Nanobody design against a Chloroflexota peroxiredoxin

Target peroxiredoxin: MNENGNSKMVVVCNHADAPHVMPTLIMGASGVGIGDDVILFFCPGGANALVKGELEKIREKHLKGLPDPVQLYDDIVAEGGRVILCELALENKDIAVEDVREGVEIMNAPSFLLYAQGAGLSFVF

Starting nanobody: QVQLQESGGGLVQPGGSLRLSCAASGSSVSDYKIGWYRQPPGKQREWVATILLSGRLYYADSVKGRFAISRDNAKNTVYLQMNDLKPEDTAVYYCNAKNPGEDSWGQGTQVTVSS

Co-folded model of the target and the binder:
Amino acid sequence: MNENGNSKMVVVCNHADAPHVMPTLIMGASGVGIGDDVILFFCPGGANALVKGELEKIREKHLKGLPDPVQLYDDIVAEGGRVILCELALENKDIAVEDVREGVEIMNAPSFLLYAQGAGLSFVF
Amino acid sequence: QVQLQESGGGLVQPGGSLRLSCAASGSSVSDYKIGWYRQPPGKQREWVATILLSGRLYYADSVKGRFAISRDNAKNTVYLQMNDLKPEDTAVYYCNAKNPGEDSWGQGTQVTVSS
């Protein structure tokens, strides 16, 4: 931890619709922008947003004044942010592992909590 | 490891302009998120502006509309154009290059805005 706020930001998202997914991605991208270590954790209720093609459906809505969710996701991953899907979501939402968006890590909740320890910022959507 | 050298600081009157440069060597600036930070006298270092790998830009509210960050890959240099400078912009300005495996800082350049 240094004086410039290289702190950890954790965002938990339990909804897959645009009003919840967009702030999750906006906070994540903003977090990497200010130099934080970013972790996004998607609970089963948010899991569909991480299925291949689903962020593109939100992009196609052309939401006024909001950035492109696919580009936000790509920026987060490229900058070393971690996008994690709860492993329970696979069975709970009938999601095949091969249908999950590239760059997503699948993890159980206890393992996520170990990574989330010491977060300076946390948000839930 | 990328090496960073800031330049372009100096003394300027309120309302004036300066362009800071962050010249990189050892690696391409295009491989890093580049951020500008500043440390005002007697205060902690604070975030100013960032250009992501993709080119997406972020600015602190205190400088938005007055400062512009840009990247010139051919010159391996990132710039901070500072317009409408105010006394509260007085600080040592640092550039930072970061990717998942690396977090490198320059030595800083002094900017002083005074009558």

The site had two main parts. Target A29 to G35 offered small or nonpolar side chains and accessible backbone, while a nearby helix presented acidic D75 and E79 around A78. The starting binder met the first with K33 of CDR1, framework W47, T50 and Y58 of CDR2, and K98 of CDR3. It met the second mainly with L52, L53, S54 and R56 of CDR2.

All structures and effects here were computed, and none was confirmed by experiment. Numbering is sequential along each chain and follows no antibody scheme. Every edit was to the binder, and each round began from the running best.

Round 1 tried L53N/R56H, a large predicted loss against the starting design. Binder L53 had rested against target A78 and E79, and binder R56 had formed a salt bridge with target D75. The variant could not be placed reliably. Histidine, shorter and mostly uncharged, may have failed to keep the bridge, though either edit could have contributed.

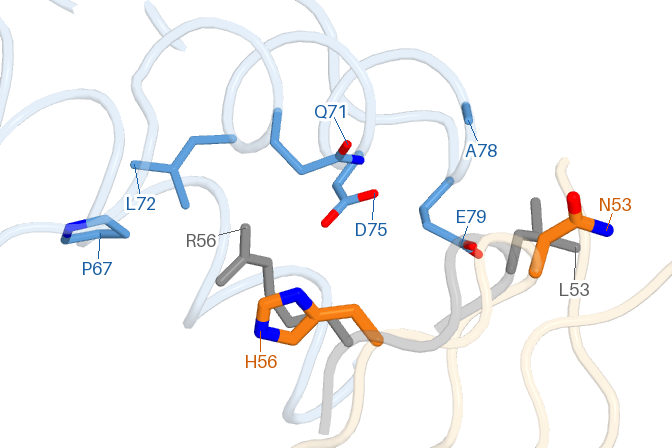
R56H and L53N near target D75, A78 and E79, with old side chains gray, new ones orange and target residues blue. Each close-up shows one of several predicted models, with close polar atoms joined by dashes; a bond that most other predictions lack is treated as absent in the text.

In round 2, L53Y/K98Y was predicted to be strongly deleterious. Bulky rings replaced both the leucine on the acidic helix and the lysine that hydrogen-bonded to the backbone of target G35. Crowding was possible, but no dependable arrangement emerged to show it.

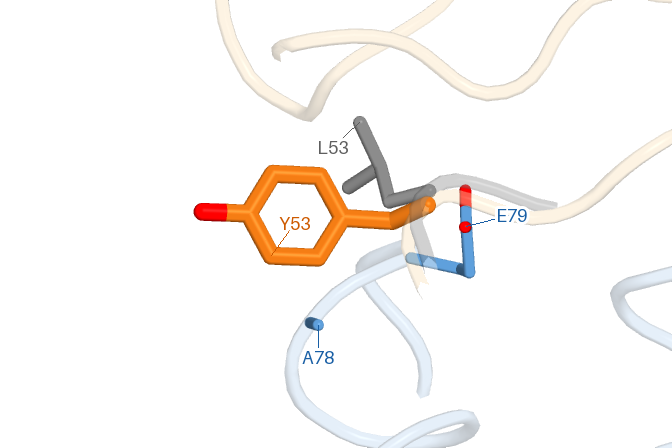
L53Y beside target A78 and E79.

S54G/R56N/Y58D, in round 3, gave a large predicted loss. Binder S54 and R56 had both engaged target D75, while binder Y58 had covered target S30 and G33. The new placement was uncertain. Removing a positive charge and adding a negative one plausibly suited this acidic site poorly.

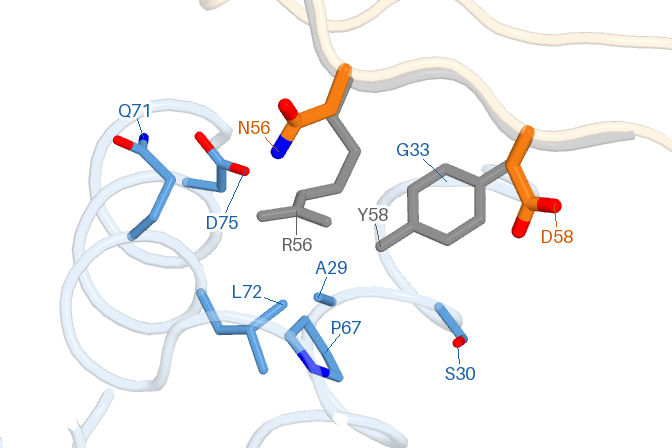
Y58D and R56N laid onto the earlier pose, near target S30, G33 and D75.

Round 4 brought Y58F/K98S and a predicted gain. Binder F58 gave up the tyrosine's hydrogen bond to the backbone of target A29 and lay against target A29, S30 and G33, whose small size lets a flat ring come close. Binder S98 lost the lysine's bond to target G35 and made no lasting contact. Closer nonpolar packing may have outweighed the lost bonds, but the edits were not separated. Both were carried forward into the new running best.

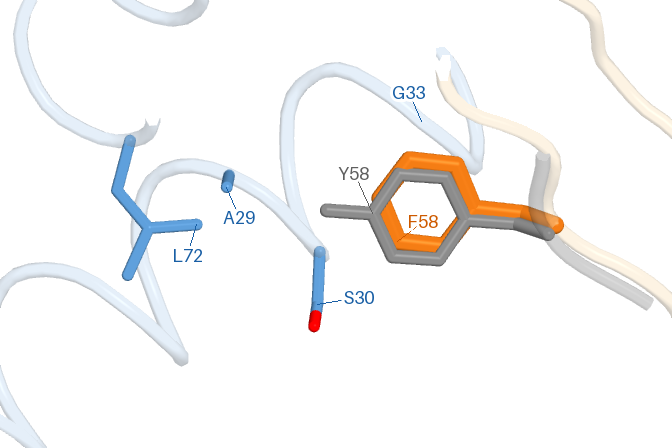
Y58F beside target A29, S30, G33 and L72.

For L52A/R56K in round 5, the result was a large predicted loss. Binder L52 had packed against target D75 and E79, and the variant had no trustworthy placement. Alanine removes most of that packing surface, while lysine keeps arginine's charge without its reach or forked tip, so charge alone apparently could not hold this patch.

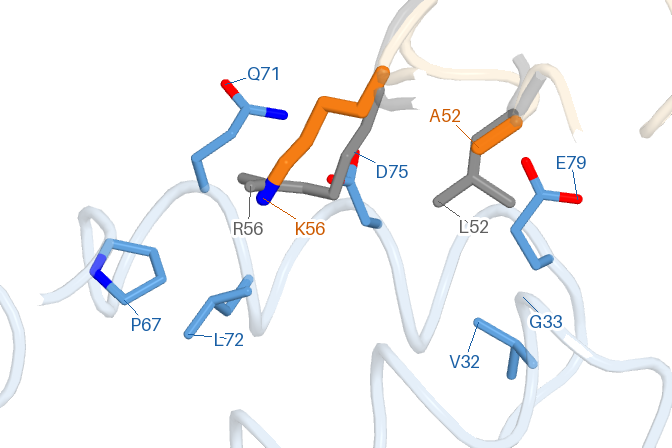
R56K and L52A laid onto the earlier pose, near target L72, D75 and E79.

Round 6 tested K33R/L53S, which was predicted to be neutral. Binder K33 had touched target E79 and hydrogen-bonded to the backbone of target V32; the arginine bonded to the backbones of target V32 and G33. Binder S53 traded leucine's packing for a side-chain hydrogen bond to target E79, which binder P100 now also touched. These exchanges may have cancelled out, and neither edit was kept.

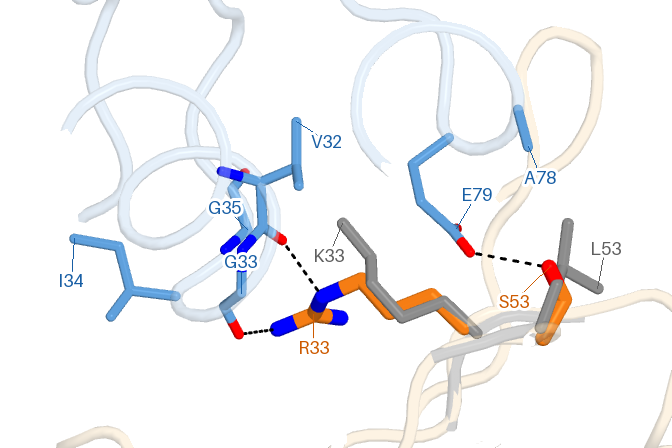
K33R and L53S with target V32, G33, A78 and E79.

L52F/L53D produced a large predicted loss in round 7. Binder F52 kept the leucine's contacts and also reached target V32 and G33. Binder D53 retained a backbone hydrogen bond to target E79 but replaced nonpolar packing with a negative charge close to target D75 and E79. Repulsion probably outweighed the added contacts, including new ones from binder K33 and W47.

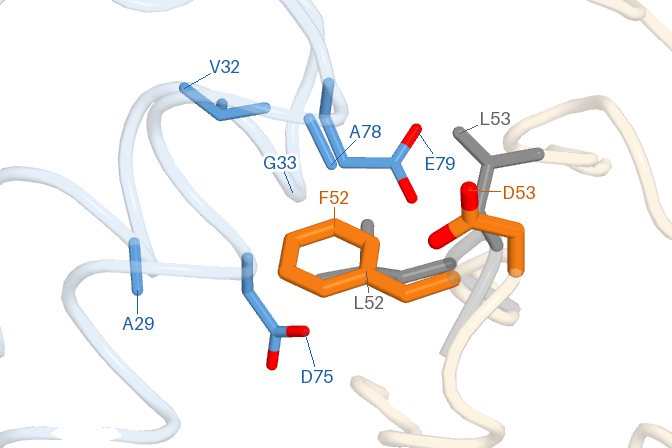
L52F and L53D with target V32, G33, D75 and E79.

In round 8, K33N/L53H/F58Q was predicted to be highly deleterious. The edits shortened the side chain that had reached target V32 and put polar groups where leucine and phenylalanine had packed. Both parts of the site may have suffered, though the modelled complex was too uncertain to tell.

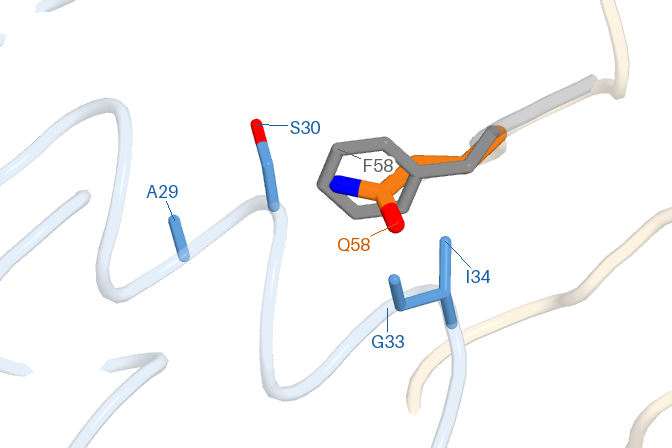
F58Q laid onto the earlier pose, beside target A29, S30, G33 and I34.

Round 9, L52F/L53F, gave a predicted loss. Binder F52 added target A29, V32 and G33 to the leucine's contacts, and binder F53 kept those with target A78 and E79, so the contacts did not explain the decline. This variant differed from that of round 7 only at binder position 53, and its milder loss suggested that aspartate fitted there worse than phenylalanine.

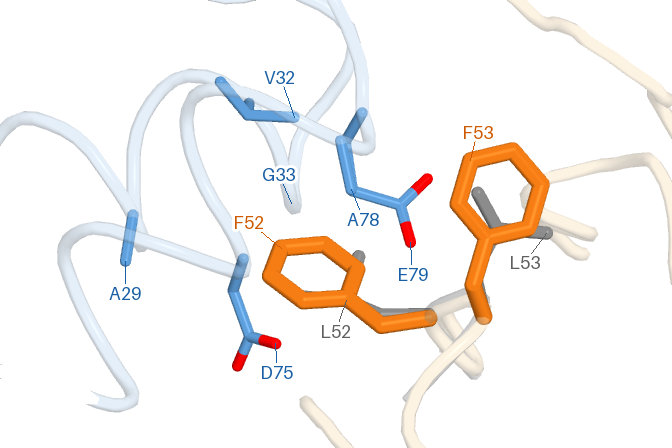
L52F and L53F with target A29, V32, G33, A78 and E79.

With L53I/F58S, round 10 returned a large predicted loss. Isoleucine moved the branch point of the side chain facing target A78 and E79, and serine removed the ring over target A29, S30 and G33. Either could have loosened the packing, and no reliable complex was obtained.

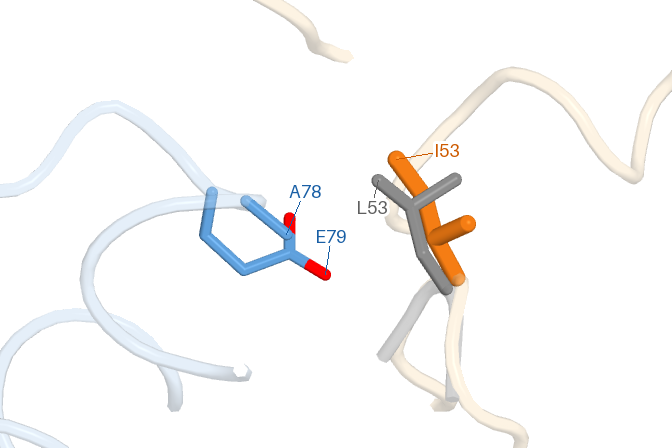
L53I laid onto the earlier pose, beside target A78 and E79.

Round 11 combined K33R/S54K/S98K and was predicted to be beneficial. Binder R33 hydrogen-bonded to the backbone of target G33 as well as V32, and leaned on target G35. Binder K54 exchanged serine's hydrogen bond to target D75 for packing against target D74 and A78. Where serine had made no lasting contact, binder K98 bonded to target N6 and the G35 backbone and formed a salt bridge with target D37.

Elsewhere, binder L52 reached target V32, binder Y37 bonded to the backbone of target I34, and binder D103 bonded to target N6. Added positive charge plausibly complemented the acidic surface, although no single edit could be credited. All three entered the running best.

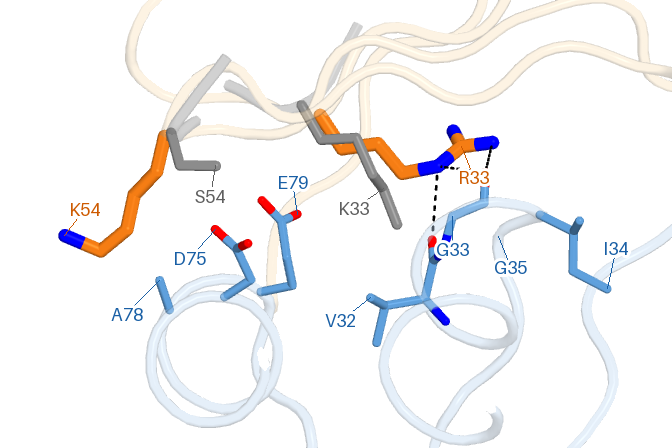
K33R and S54K with target V32, G33, G35, D75 and A78.

L52Y/L53F, in round 12, led to a large predicted loss. Between them, the two leucines had touched target V32, D75, A78 and E79, whereas the variant found no convincing position. Paired aromatics had also lost in round 9, suggesting that they fitted this space poorly.

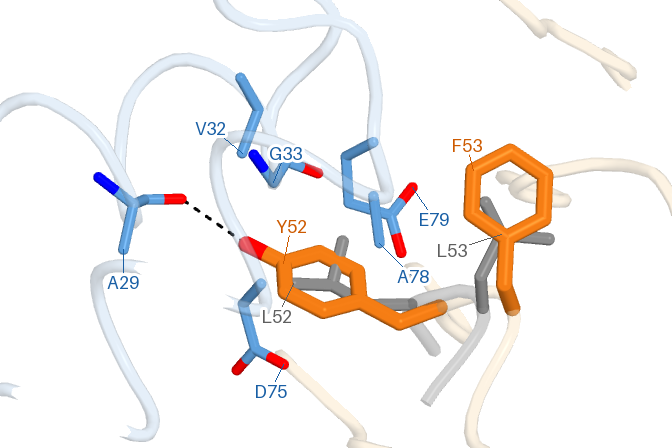
L52Y and L53F near target V32, D75, A78 and E79.

In round 13, L52V/K98S was predicted to be strongly deleterious. The binder shifted to a different pose, with V52 against target G33, I34 and G35 instead of the leucine's partners, target V32, D75 and E79. Binder S98 lost the lysine's contacts, including the salt bridge. K98S had been part of a gain in round 4, which cast suspicion on the shorter valine, although the background had since changed.

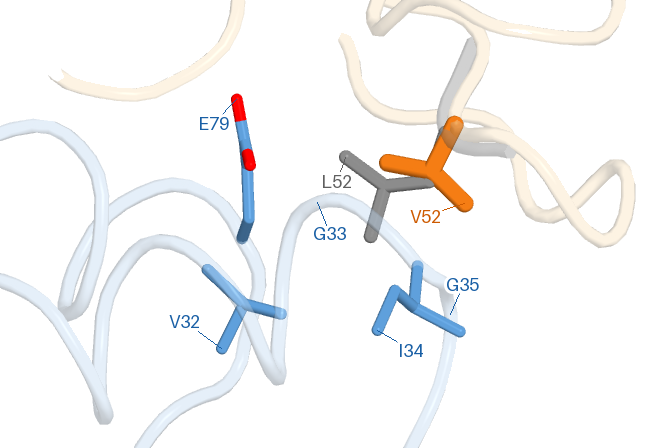
L52V with the old binder laid onto the new pose, near target G33, I34 and G35.

Round 14 tried L53S/D103L, a predicted gain. Binder S53 gave up leucine's packing, kept the backbone hydrogen bond to target E79 and added one from its hydroxyl, a natural partner for a carboxylate. Binder L103 only grazed target N6, to which the aspartate had bonded, and binder Y37 lost its bond to target I34. The gain could have come from the serine, from removing a negative charge, or from both. The pair joined the running best.

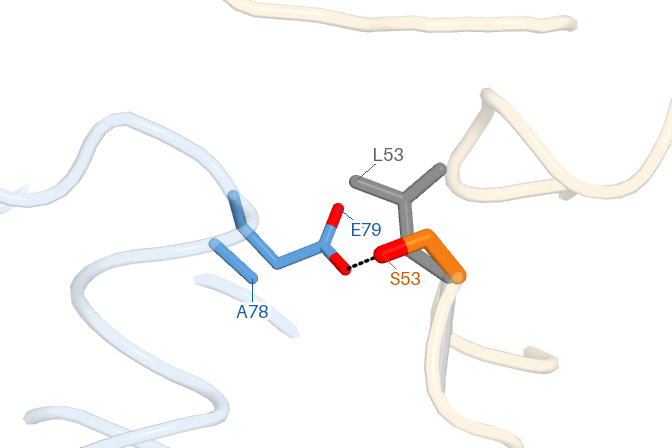
L53S beside target A78 and E79.

S53R/K54S was predicted to be deleterious in round 15. Binder R53 lay against target E79 and bonded to the backbone of target A78, but lost the serine's side-chain bond. Binder S54 regained a hydrogen bond to target D75 at the cost of lysine's packing along target D74, D75 and A78. The long, charged side chain seemed better placed at binder position 54.

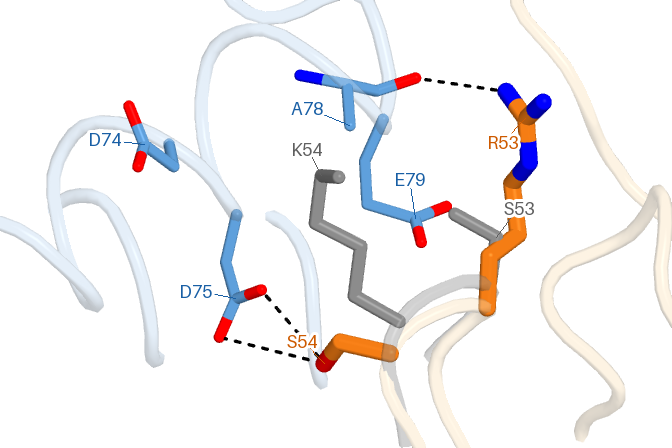
K54S and S53R with target D74, D75, A78 and E79.

Round 16 introduced L52R/F58L, with a large predicted loss. Arginine put a long, charged group where leucine had fitted between target V32 and the acidic helix, while F58L removed the flat ring from target A29, S30 and G33. The variant's position was unresolved, but extra positive charge apparently did not compensate for those altered shapes.

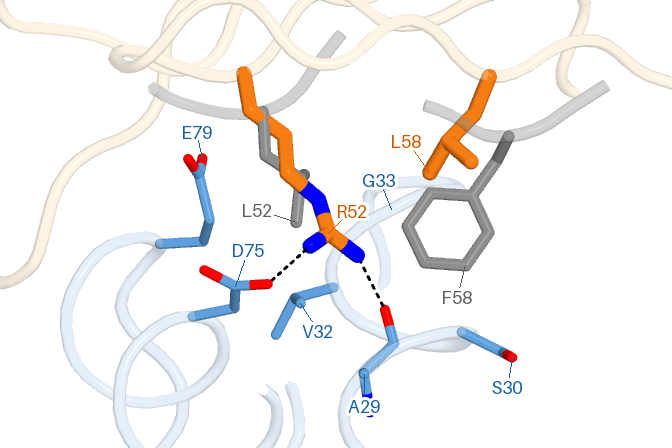
L52R and F58L near target A29, S30, V32, G33 and D75.

In round 17, T50I/F58Y/P100Y was predicted to be highly deleterious. Binder T50 had hydrogen-bonded to the backbone of target G33, which isoleucine's side chain cannot do, and binder P100 had rested on target E79 and G80. No credible placement emerged. Because the starting design had accommodated Y58, the other two edits were the likelier causes.

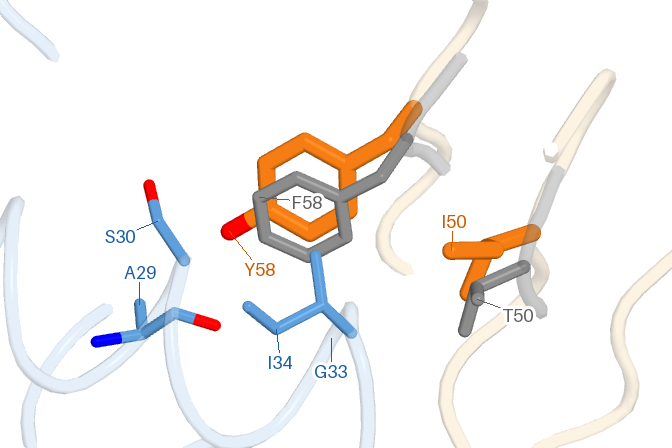
F58Y and T50I beside target A29, S30, G33 and I34.

K54Y/F58N, in round 18, gave a large predicted loss. It removed a positive charge beside target D74 and D75 and replaced the ring over target G33 with a small amide. Both changes may have hurt, though the new contacts could not be established.

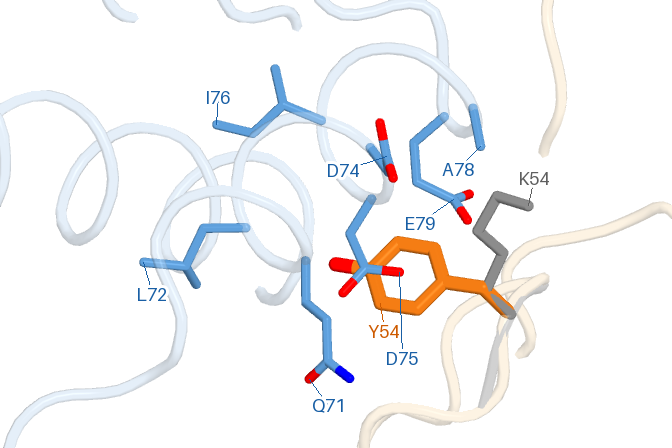
K54Y laid onto the earlier pose, near target D74, D75 and A78.

The best design overall came from round 14. It differed from the start by K33R/L53S/S54K/Y58F/D103L, a large predicted gain, and its interface was modelled with confidence.

Final nanobody: QVQLQESGGGLVQPGGSLRLSCAASGSSVSDYRIGWYRQPPGKQREWVATILSKGRLFYADSVKGRFAISRDNAKNTVYLQMNDLKPEDTAVYYCNAKNPGELSWGQGTQVTVSS

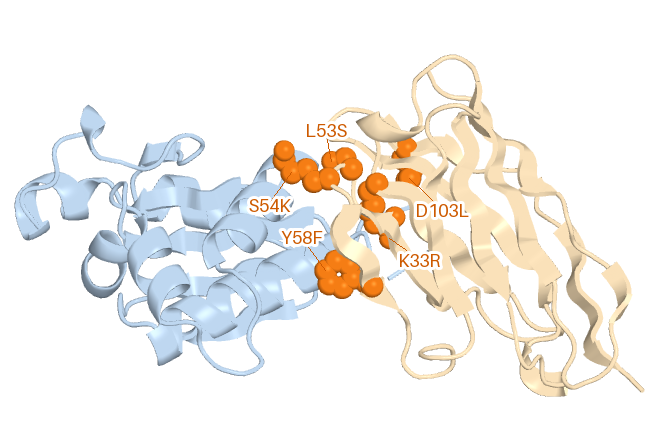
The whole final complex, with the target pale blue, the binder pale orange and side chains that differ from the start as orange spheres.

Along target A29 to G35, the predictions favored close packing and hydrogen bonds to the backbone. The binder supplied these with an aromatic ring at position 58, W47 against target I34, and donors at R33, T50 and K98, the last also pairing with target D37. At the acidic helix, they favored a medium-sized aliphatic side chain at binder L52, a salt bridge from binder R56 to target D75, and binder K54 lying alongside. Target E79 was met by the small hydroxyl of binder S53 and the compact ring of binder P100.

The predictions argued against an acidic residue at binder position 53, paired aromatics at 52 and 53, and nonaromatic residues at 58. Every variant that replaced binder L52 or R56 also lost ground. Since edits always came in groups, these preferences remained inferences, but together they favored keeping L52, R56 and the ring at 58 while placing positive charge and hydrogen-bond donors around them.